Engineer: The target is a bacterial secretion system C-terminal sorting domain-containing protein, possibly just one domain of it: MYQNYPNPFNPSTTLRYSIPKESVVKLKIYNLLGKEVASLVNNSQPAGVYKYSFDGSNLSSGIYFIYLQAGDFVQTRKMTLLK

The starting design is an antibody Fv: VH: QVQLQQSDAELVKPGASVKISCKASGYTSTFSEIHWVKQKPEQGLEWIGYIDIKDGSTKYNEKFKGKATLTADKSSSTAYMQLNSLTSEDSAVYFCKMGLPGYWGQGTTLTVSS VL: DIVMTQSQKFMSTSLGNRVSVTCKASQNVDDEVAWFQQKPGQSPKTLIYSASDRESGVPDRFTGSGSGTDFTLTINNVQSEDLAEYFCQQQLLRPLTFGGGTKLEIK

Here is the predicted structure of the unmutated complex.
Amino acid sequence: MYQNYPNPFNPSTTLRYSIPKESVVKLKIYNLLGKEVASLVNNSQPAGVYKYSFDGSNLSSGIYFIYLQAGDFVQTRKMTLLK
Amino acid sequence: QVQLQQSDAELVKPGASVKISCKASGYTSTFSEIHWVKQKPEQGLEWIGYIDIKDGSTKYNEKFKGKATLTADKSSSTAYMQLNSLTSEDSAVYFCKMGLPGYWGQGTTLTVSS
Amino acid sequence: DIVMTQSQKFMSTSLGNRVSVTCKASQNVDDEVAWFQQKPGQSPKTLIYSASDRESGVPDRFTGSGSGTDFTLTINNVQSEDLAEYFCQQQLLRPLTFGGGTKLEIK
Repeated sequence: MYQNYPNPFNPSTTLRYSIPKESVVKLKIYNLLGKEVASLVNNSQPAGVYKYSFDGSNLSSGIYFIYLQAGDFVQTRKMTLLK
Repeated sequence: QVQLQQSDAELVKPGASVKISCKASGYTSTFSEIHWVKQKPEQGLEWIGYIDIKDGSTKYNEKFKGKATLTADKSSSTAYMQLNSLTSEDSAVYFCKMGLPGYWGQGTTLTVSS
Repeated sequence: DIVMTQSQKFMSTSLGNRVSVTCKASQNVDDEVAWFQQKPGQSPKTLIYSASDRESGVPDRFTGSGSGTDFTLTINNVQSEDLAEYFCQQQLLRPLTFGGGTKLEIK
């Protein structure tokens, strides 16, 4: 998974990742307290490269976690919303 | 701040089953996965598996399939781990842990004795 | 399974010193490594996630570094409350796996 761009962001950023083989994918955003604030993907995806726009307009400024699960692989990134 | 509260220590006989609880207190909304970890003093830490409290999905370390069963009650923000067919090898401290952020429960000591 | 190796089981140091705890992964885990502190008789506490990001409330004298296979937890200006065992964990590929731990003694 690539770092989101822009970062810091206001109010929108692009999330980009690649899946080397078909996998069940969960792409979620958590706040610093562990609350899920978005679920962008929760389904099977074929091998490929994916982009998703994330809109933080209704969220407070701060740090958020990007959580990506693809089968048994998990990756996390930190992103900063700066309004 | 979220706090993870685990059920009390258990003393049980071989062959029995036990169910350990892990309750999240603090903010009440959907949060990240709950992971379970076993600790024996001389064997270190072992990852048992996780459960997503929101949708009930689970993954297990193959070593613990058939031994551990993970369930959750979404409405009470409580995760459960049932351990079956207990032997002395199951005597350990068991922790629950939130995936993100990485908060830990206080641990539940399980003692299996005849 | 990915094996996480902490080559030093025990370390001894003095107050104010700098110590480094190392952890090696059997294969590339990118930056998906966490560090935990476990004081005697307590549950673990998360210090570091994603190799170098401090968990909220962790003093900045704890720093994490590394990527790929080689990771380091550095404790600057060691304090008496740092008497603990330190564990690394890879979080890239399930099953998640821990290092064997490093016990830090303070003289």

How does it sit?

Analyst: All structures and outcomes here are computed, with no binding measurements behind them. Numbering runs sequentially along each chain, not by an antibody scheme. HC and LC mark the heavy and light chains, and unmarked residues are the target's.

The Fv covers a set of strands and adjoining loops. HC CDR-H2 forms salt bridges with K26, K28, E36 and D72, while HC L100 and HC P101 in CDR-H3 lie against F65, Y67, T76, L32 and L33. LC CDR-L3 makes backbone hydrogen bonds with D72 and V74, and acidic LC residues pair with R77 and K78. This design is our template, and any variant that improves on the template replaces it.

Engineer: What happens with HC S32->T + HC L100->Y + LC Y49->W?

Analyst: Computed binding goes down sharply, and no reliable pose emerges. In the template, HC S32 rests against Y30, while HC L100 and LC Y49 both touch F65. Every replacement is bulkier, so crowding is plausible, but no single mutation can be blamed.

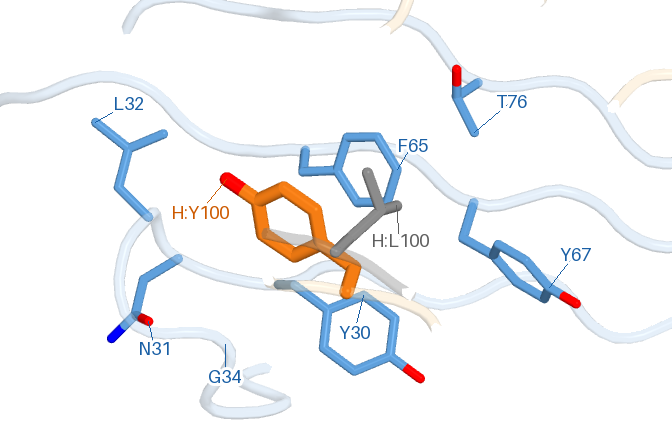
HC L100->Y near target Y30, F65, Y67 and T76, with the old side chain gray, the new one orange and target residues blue. In every panel, a dashed line is a polar contact in that particular model; some don't hold up in repeat predictions, and the text doesn't count them.

Engineer: And HC E33->Y + HC L100->H + LC L93->M?

Analyst: This is a far poorer predicted binder, with uncertain placement. HC E33 normally hydrogen-bonds to Y67, and LC L93 lies against D72 and F73. Removing that carboxylate could matter, as could putting a polar histidine among the aromatic rings around HC L100.

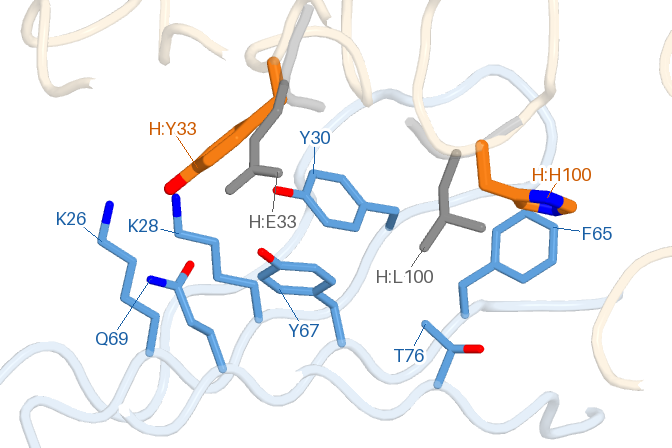
HC L100->H and HC E33->Y laid onto the template's pose, near target Y30, F65, Y67, Q69 and T76.

Engineer: What about LC Y49->F alone?

Analyst: It is predicted to be harmless, though no gain, so the template stays. Either ring at this framework position meets F65, suggesting that the hydroxyl is dispensable.

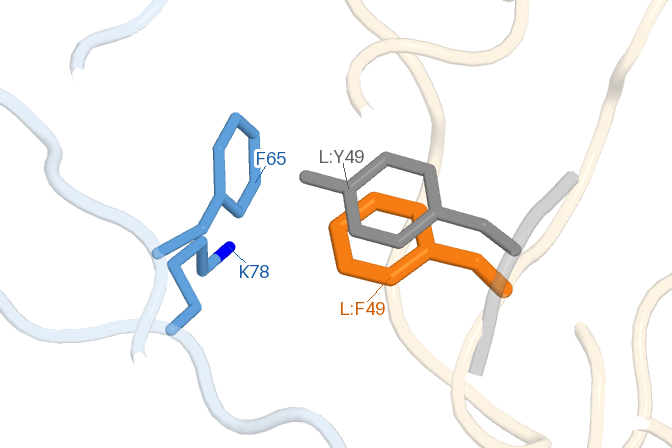
LC Y49->F beside target F65 and K78.

Engineer: How does HC S57->Q + HC K59->Y + LC L92->W fare?

Analyst: Computed binding goes down. HC Q57 keeps the hydrogen bond to K26, and LC W92 retains leucine's contacts with F73, V74 and Q75. HC Y59 trades the D72 salt bridge for a hydrogen bond and packing. Nearby, LC D30 pairs with R77 and LC R94 shifts from V74 toward Q69. The lost charge pair may be the cost, but it isn't isolated.

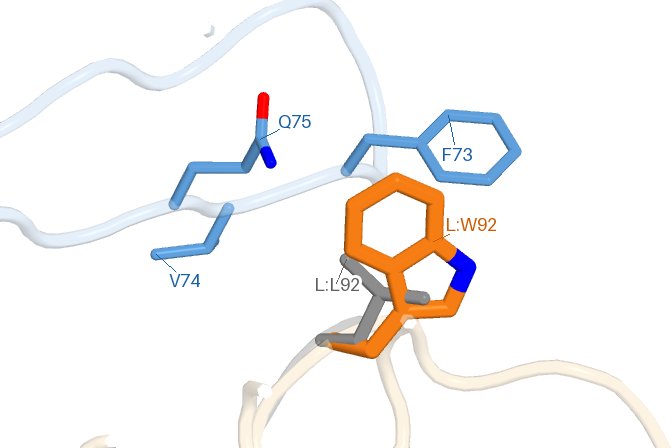
LC L92->W beside target F73, V74 and Q75.

Engineer: What does HC Y27->V + LC E32->N do?

Analyst: The pair is predicted to be very harmful, leaving no trustworthy pose. HC Y27 in CDR-H1 had touched L33. LC E32 in CDR-L1 had reached Q75, the T76 backbone and R77. Both replacements are shorter and may fall short of those partners.

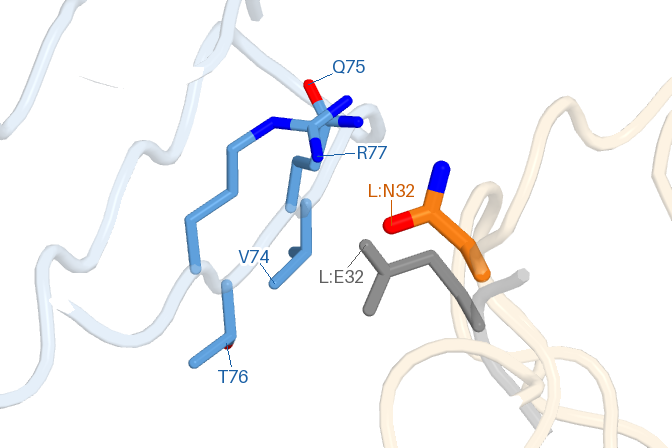
LC E32->N beside target V74, Q75, T76 and R77.

Engineer: And LC D53->Y + LC R94->T?

Analyst: Computed binding drops steeply, and the complex cannot be placed with confidence. The variant gives up the salt bridge from LC D53 to K78, along with the arginine that hydrogen-bonds to Y67 and Q69. Threonine probably cannot span that distance, though either loss could contribute.

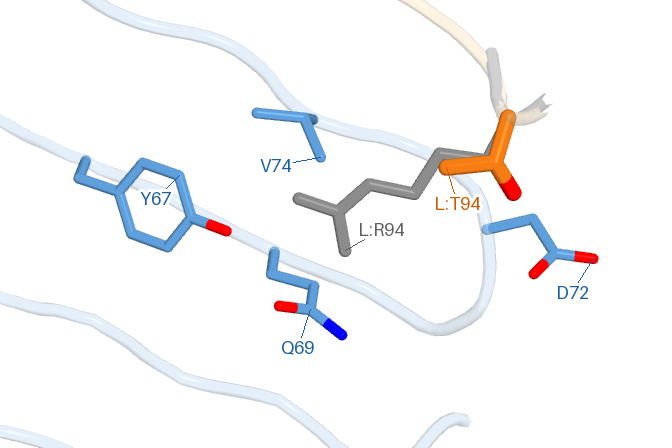
LC R94->T laid onto the template's pose, near target Y67, Q69, D72 and V74.

Engineer: What comes of LC E32->Q + LC L96->F?

Analyst: It is a better predicted binder and becomes the template. LC Q32 loses the R77 salt bridge but still meets Q75 and the T76 backbone. LC F96 in CDR-L3 reaches V74, where leucine had no steady contact. LC R94 leaves Y67 and V74 for D72 and the G71 backbone, and LC S50 loses a hydrogen bond to T76. Covering hydrophobic V74 with a ring may explain the gain, but the mutations come together.

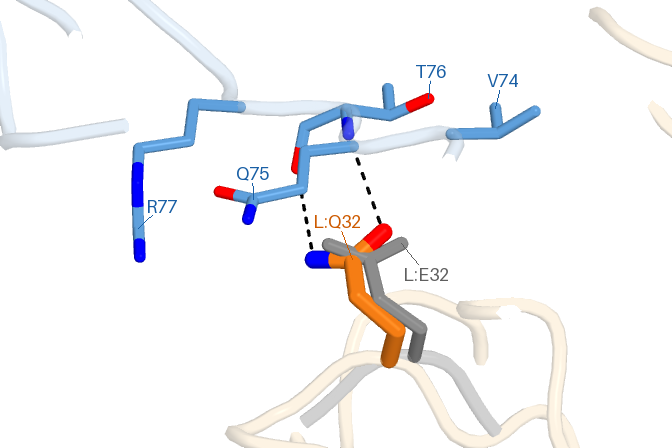
LC E32->Q beside target V74, Q75, T76 and R77.

Engineer: How about HC E33->I + HC D55->E?

Analyst: Computed binding falls a long way, with no dependable pose. Isoleucine cannot make the hydrogen bond from HC E33 to Y67. HC E55 keeps the charge that paired with K26, but its extra length might misplace it. Both poor variants at HC 33 carry other mutations, so that position is only a suspect.

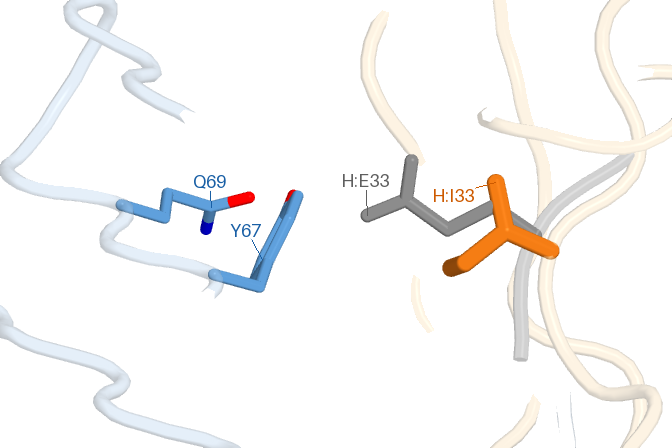
HC E33->I laid onto the template's pose, near target Y67 and Q69.

Engineer: And LC Q32->E + LC R94->N?

Analyst: This is a much poorer predicted binder, and its pose is unresolved. Glutamate at LC 32 was compatible with the starting interface, so suspicion falls on losing LC R94. Like threonine, asparagine is probably too short to reproduce its contacts with Q69, G71 and D72.

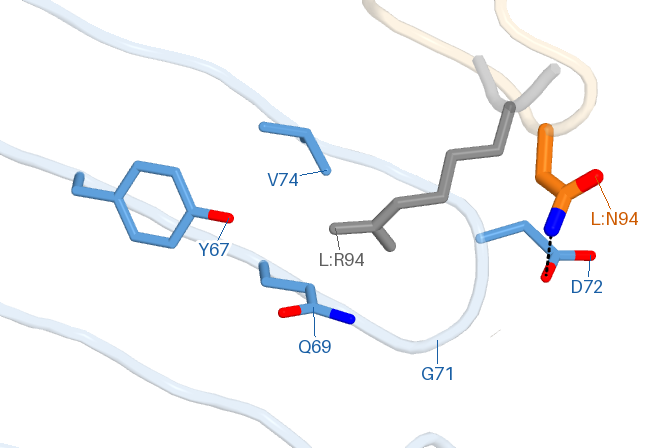
LC R94->N near target Y67, Q69, G71, D72 and V74.

Engineer: What is the effect of LC D31->Q + LC Y49->E?

Analyst: It is predicted to be harmful. LC Q31 only grazes R77, where aspartate formed a salt bridge, and LC E49 loses the ring contact with F65. A new contact between HC V2 and L33 apparently does not compensate.

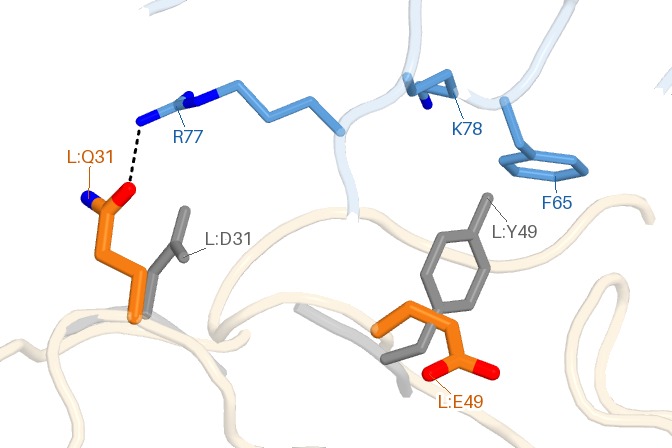
LC D31->Q and LC Y49->E near target F65, R77 and K78.

Engineer: What about HC Y27->F?

Analyst: Computed binding holds steady, and the template is unchanged. Phenylalanine leans on L33 as tyrosine does, so the hydroxyl seems to add little.

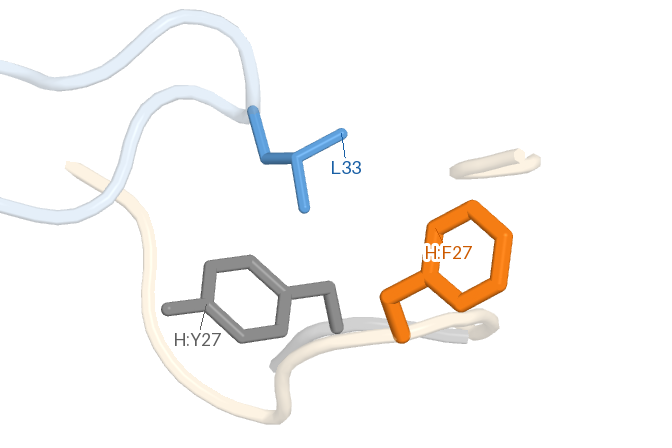
HC Y27->F beside target L33, with the template laid onto the variant's pose.

Engineer: And HC Y27->V by itself?

Analyst: That is predicted to be harmless too, and is not carried forward. Valine hardly reaches L33, so this contact looks optional. That points to LC E32->N as the trouble in the earlier pair, although the template has since changed.

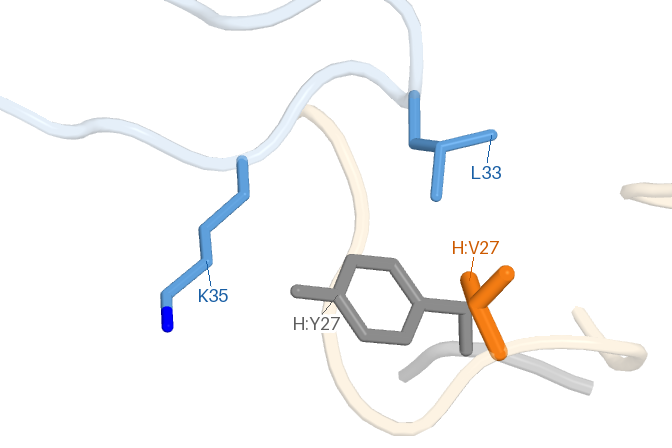
HC Y27->V near target L33 and K35.

Engineer: How does HC P101->V do?

Analyst: Computed binding goes down heavily. Proline sits against L33, whereas valine touches F65, and LC Y49 picks up K78. The contacts alone don't explain so large a drop. Proline's rigid backbone may hold the short CDR-H3 in shape.

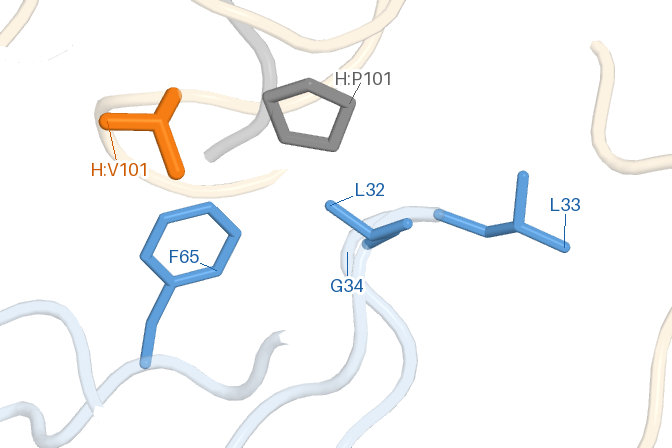
HC P101->V near target L32, L33, G34 and F65.

Engineer: What about LC L92->Y?

Analyst: This mutation is predicted to be helpful and joins the template. The partners are unchanged: F73, Q75 and the V74 backbone. A flat ring may cover that surface better than leucine. Tryptophan appeared here in a poorer predicted binder, but alongside other mutations, so its own effect is unknown.

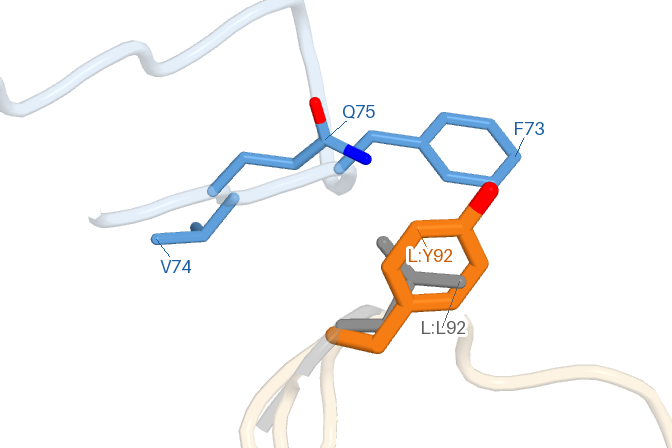
LC L92->Y beside target F73, V74 and Q75.

Engineer: And HC T28->D + LC Y49->F + LC D53->L?

Analyst: Computed binding goes up, and all three enter the template. HC D28 forms a salt bridge with K35, where threonine had no lasting contact. LC L53 swaps the K78 salt bridge for packing, plausibly along the lysine's hydrocarbon stem, and LC F49 stays on F65. HC D52 also pairs with K26, while HC L100 leaves T76. Since LC Y49->F was neutral earlier, the other two are likelier contributors.

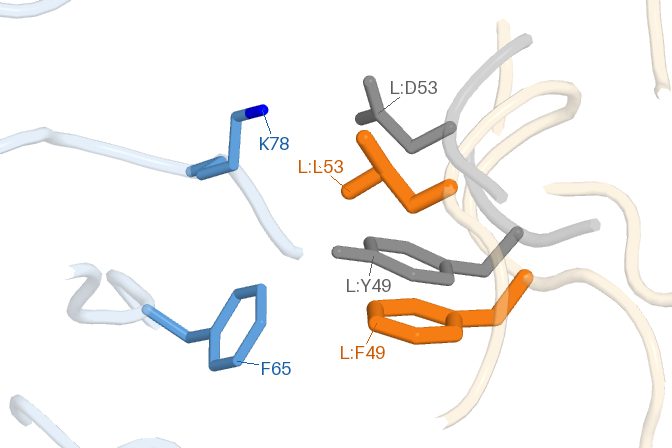
LC D53->L and LC Y49->F beside target F65 and K78.

Engineer: What happens with LC Q32->R?

Analyst: It is predicted to be severely harmful. Arginine touches T76 but loses the backbone hydrogen bond and the Q75 contact. LC D30 lets go of Q75, LC D31 of R77, and HC L100 of F65, despite new contacts elsewhere. A longer, positive side chain near R77 probably disrupts the fit.

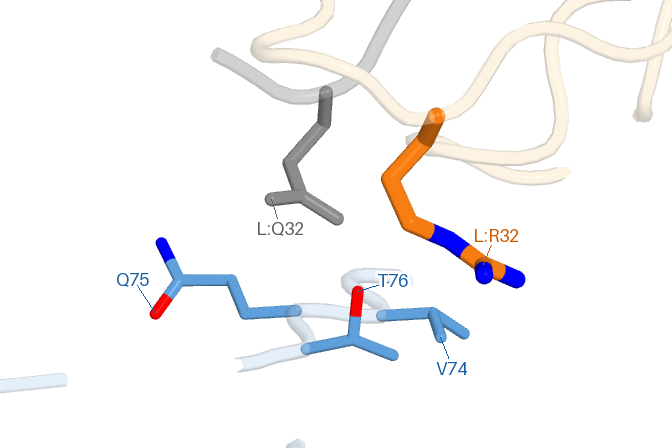
LC Q32->R beside target V74, Q75 and T76.

Engineer: And HC D28->S + LC F96->W?

Analyst: The result is a poorer predicted binder. Serine gives up the K35 salt bridge. Tryptophan still meets V74, but LC R94 moves toward that valine and loses its bond to the G71 backbone. Either the missing charge or the larger ring could be responsible.

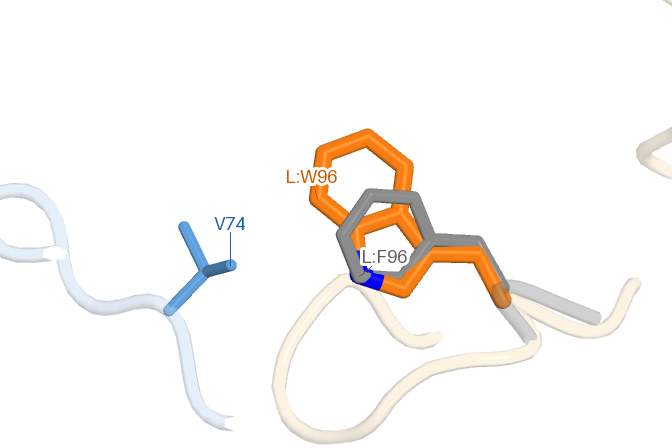
LC F96->W beside target V74.

Engineer: Which design is best overall?

Analyst: The template carrying HC T28->D + LC E32->Q + LC Y49->F + LC D53->L + LC L92->Y + LC L96->F. It is a far better predicted binder than the start, with a confidently modelled interface.

Its sequence is: VH: QVQLQQSDAELVKPGASVKISCKASGYDSTFSEIHWVKQKPEQGLEWIGYIDIKDGSTKYNEKFKGKATLTADKSSSTAYMQLNSLTSEDSAVYFCKMGLPGYWGQGTTLTVSS VL: DIVMTQSQKFMSTSLGNRVSVTCKASQNVDDQVAWFQQKPGQSPKTLIFSASLRESGVPDRFTGSGSGTDFTLTINNVQSEDLAEYFCQQQYLRPFTFGGGTKLEIK

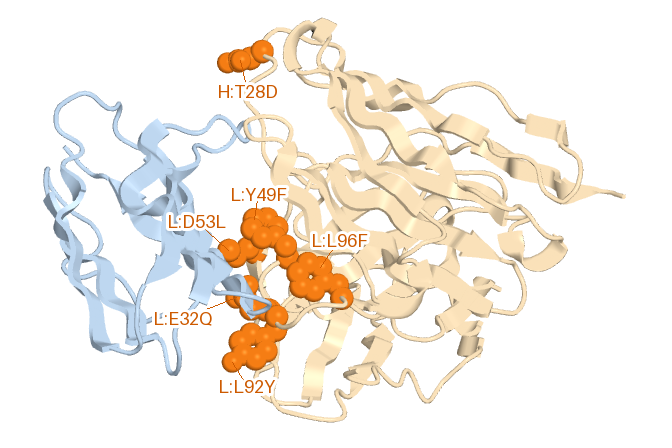
The whole final complex, with the target pale blue, the binder pale orange and side chains that differ from the start as orange spheres.

Engineer: What does this target want from a binder?

Analyst: The predictions favor nonpolar cover for its hydrophobic surface: tyrosine at LC 92 over F73, phenylalanine at LC 96 on V74, and a ring at LC 49 with HC L100 around F65. They also favor keeping HC P101 against L33, whereas HC 27 is permissive.

The favored polar pattern has acids at HC 28, HC 52, HC 55 and LC 31 facing K35, K26, K28 and R77, with HC K54 and HC K59 facing E36 and D72. HC E33 bonds to Y67, the long LC R94 reaches Q69 and the G71–D72 loop, and glutamine suits LC 32 by the T76 backbone. Much of this rests on grouped mutations or retained contacts, and not every charge needs pairing, since K78 accepts leucine.

The clearest things to avoid are arginine at LC 32 and valine at HC 101. Less certainly, the predictions disfavor shortening LC 32 or LC 94, putting rings at HC 100, removing the acid at HC 33, and placing an acid against F65.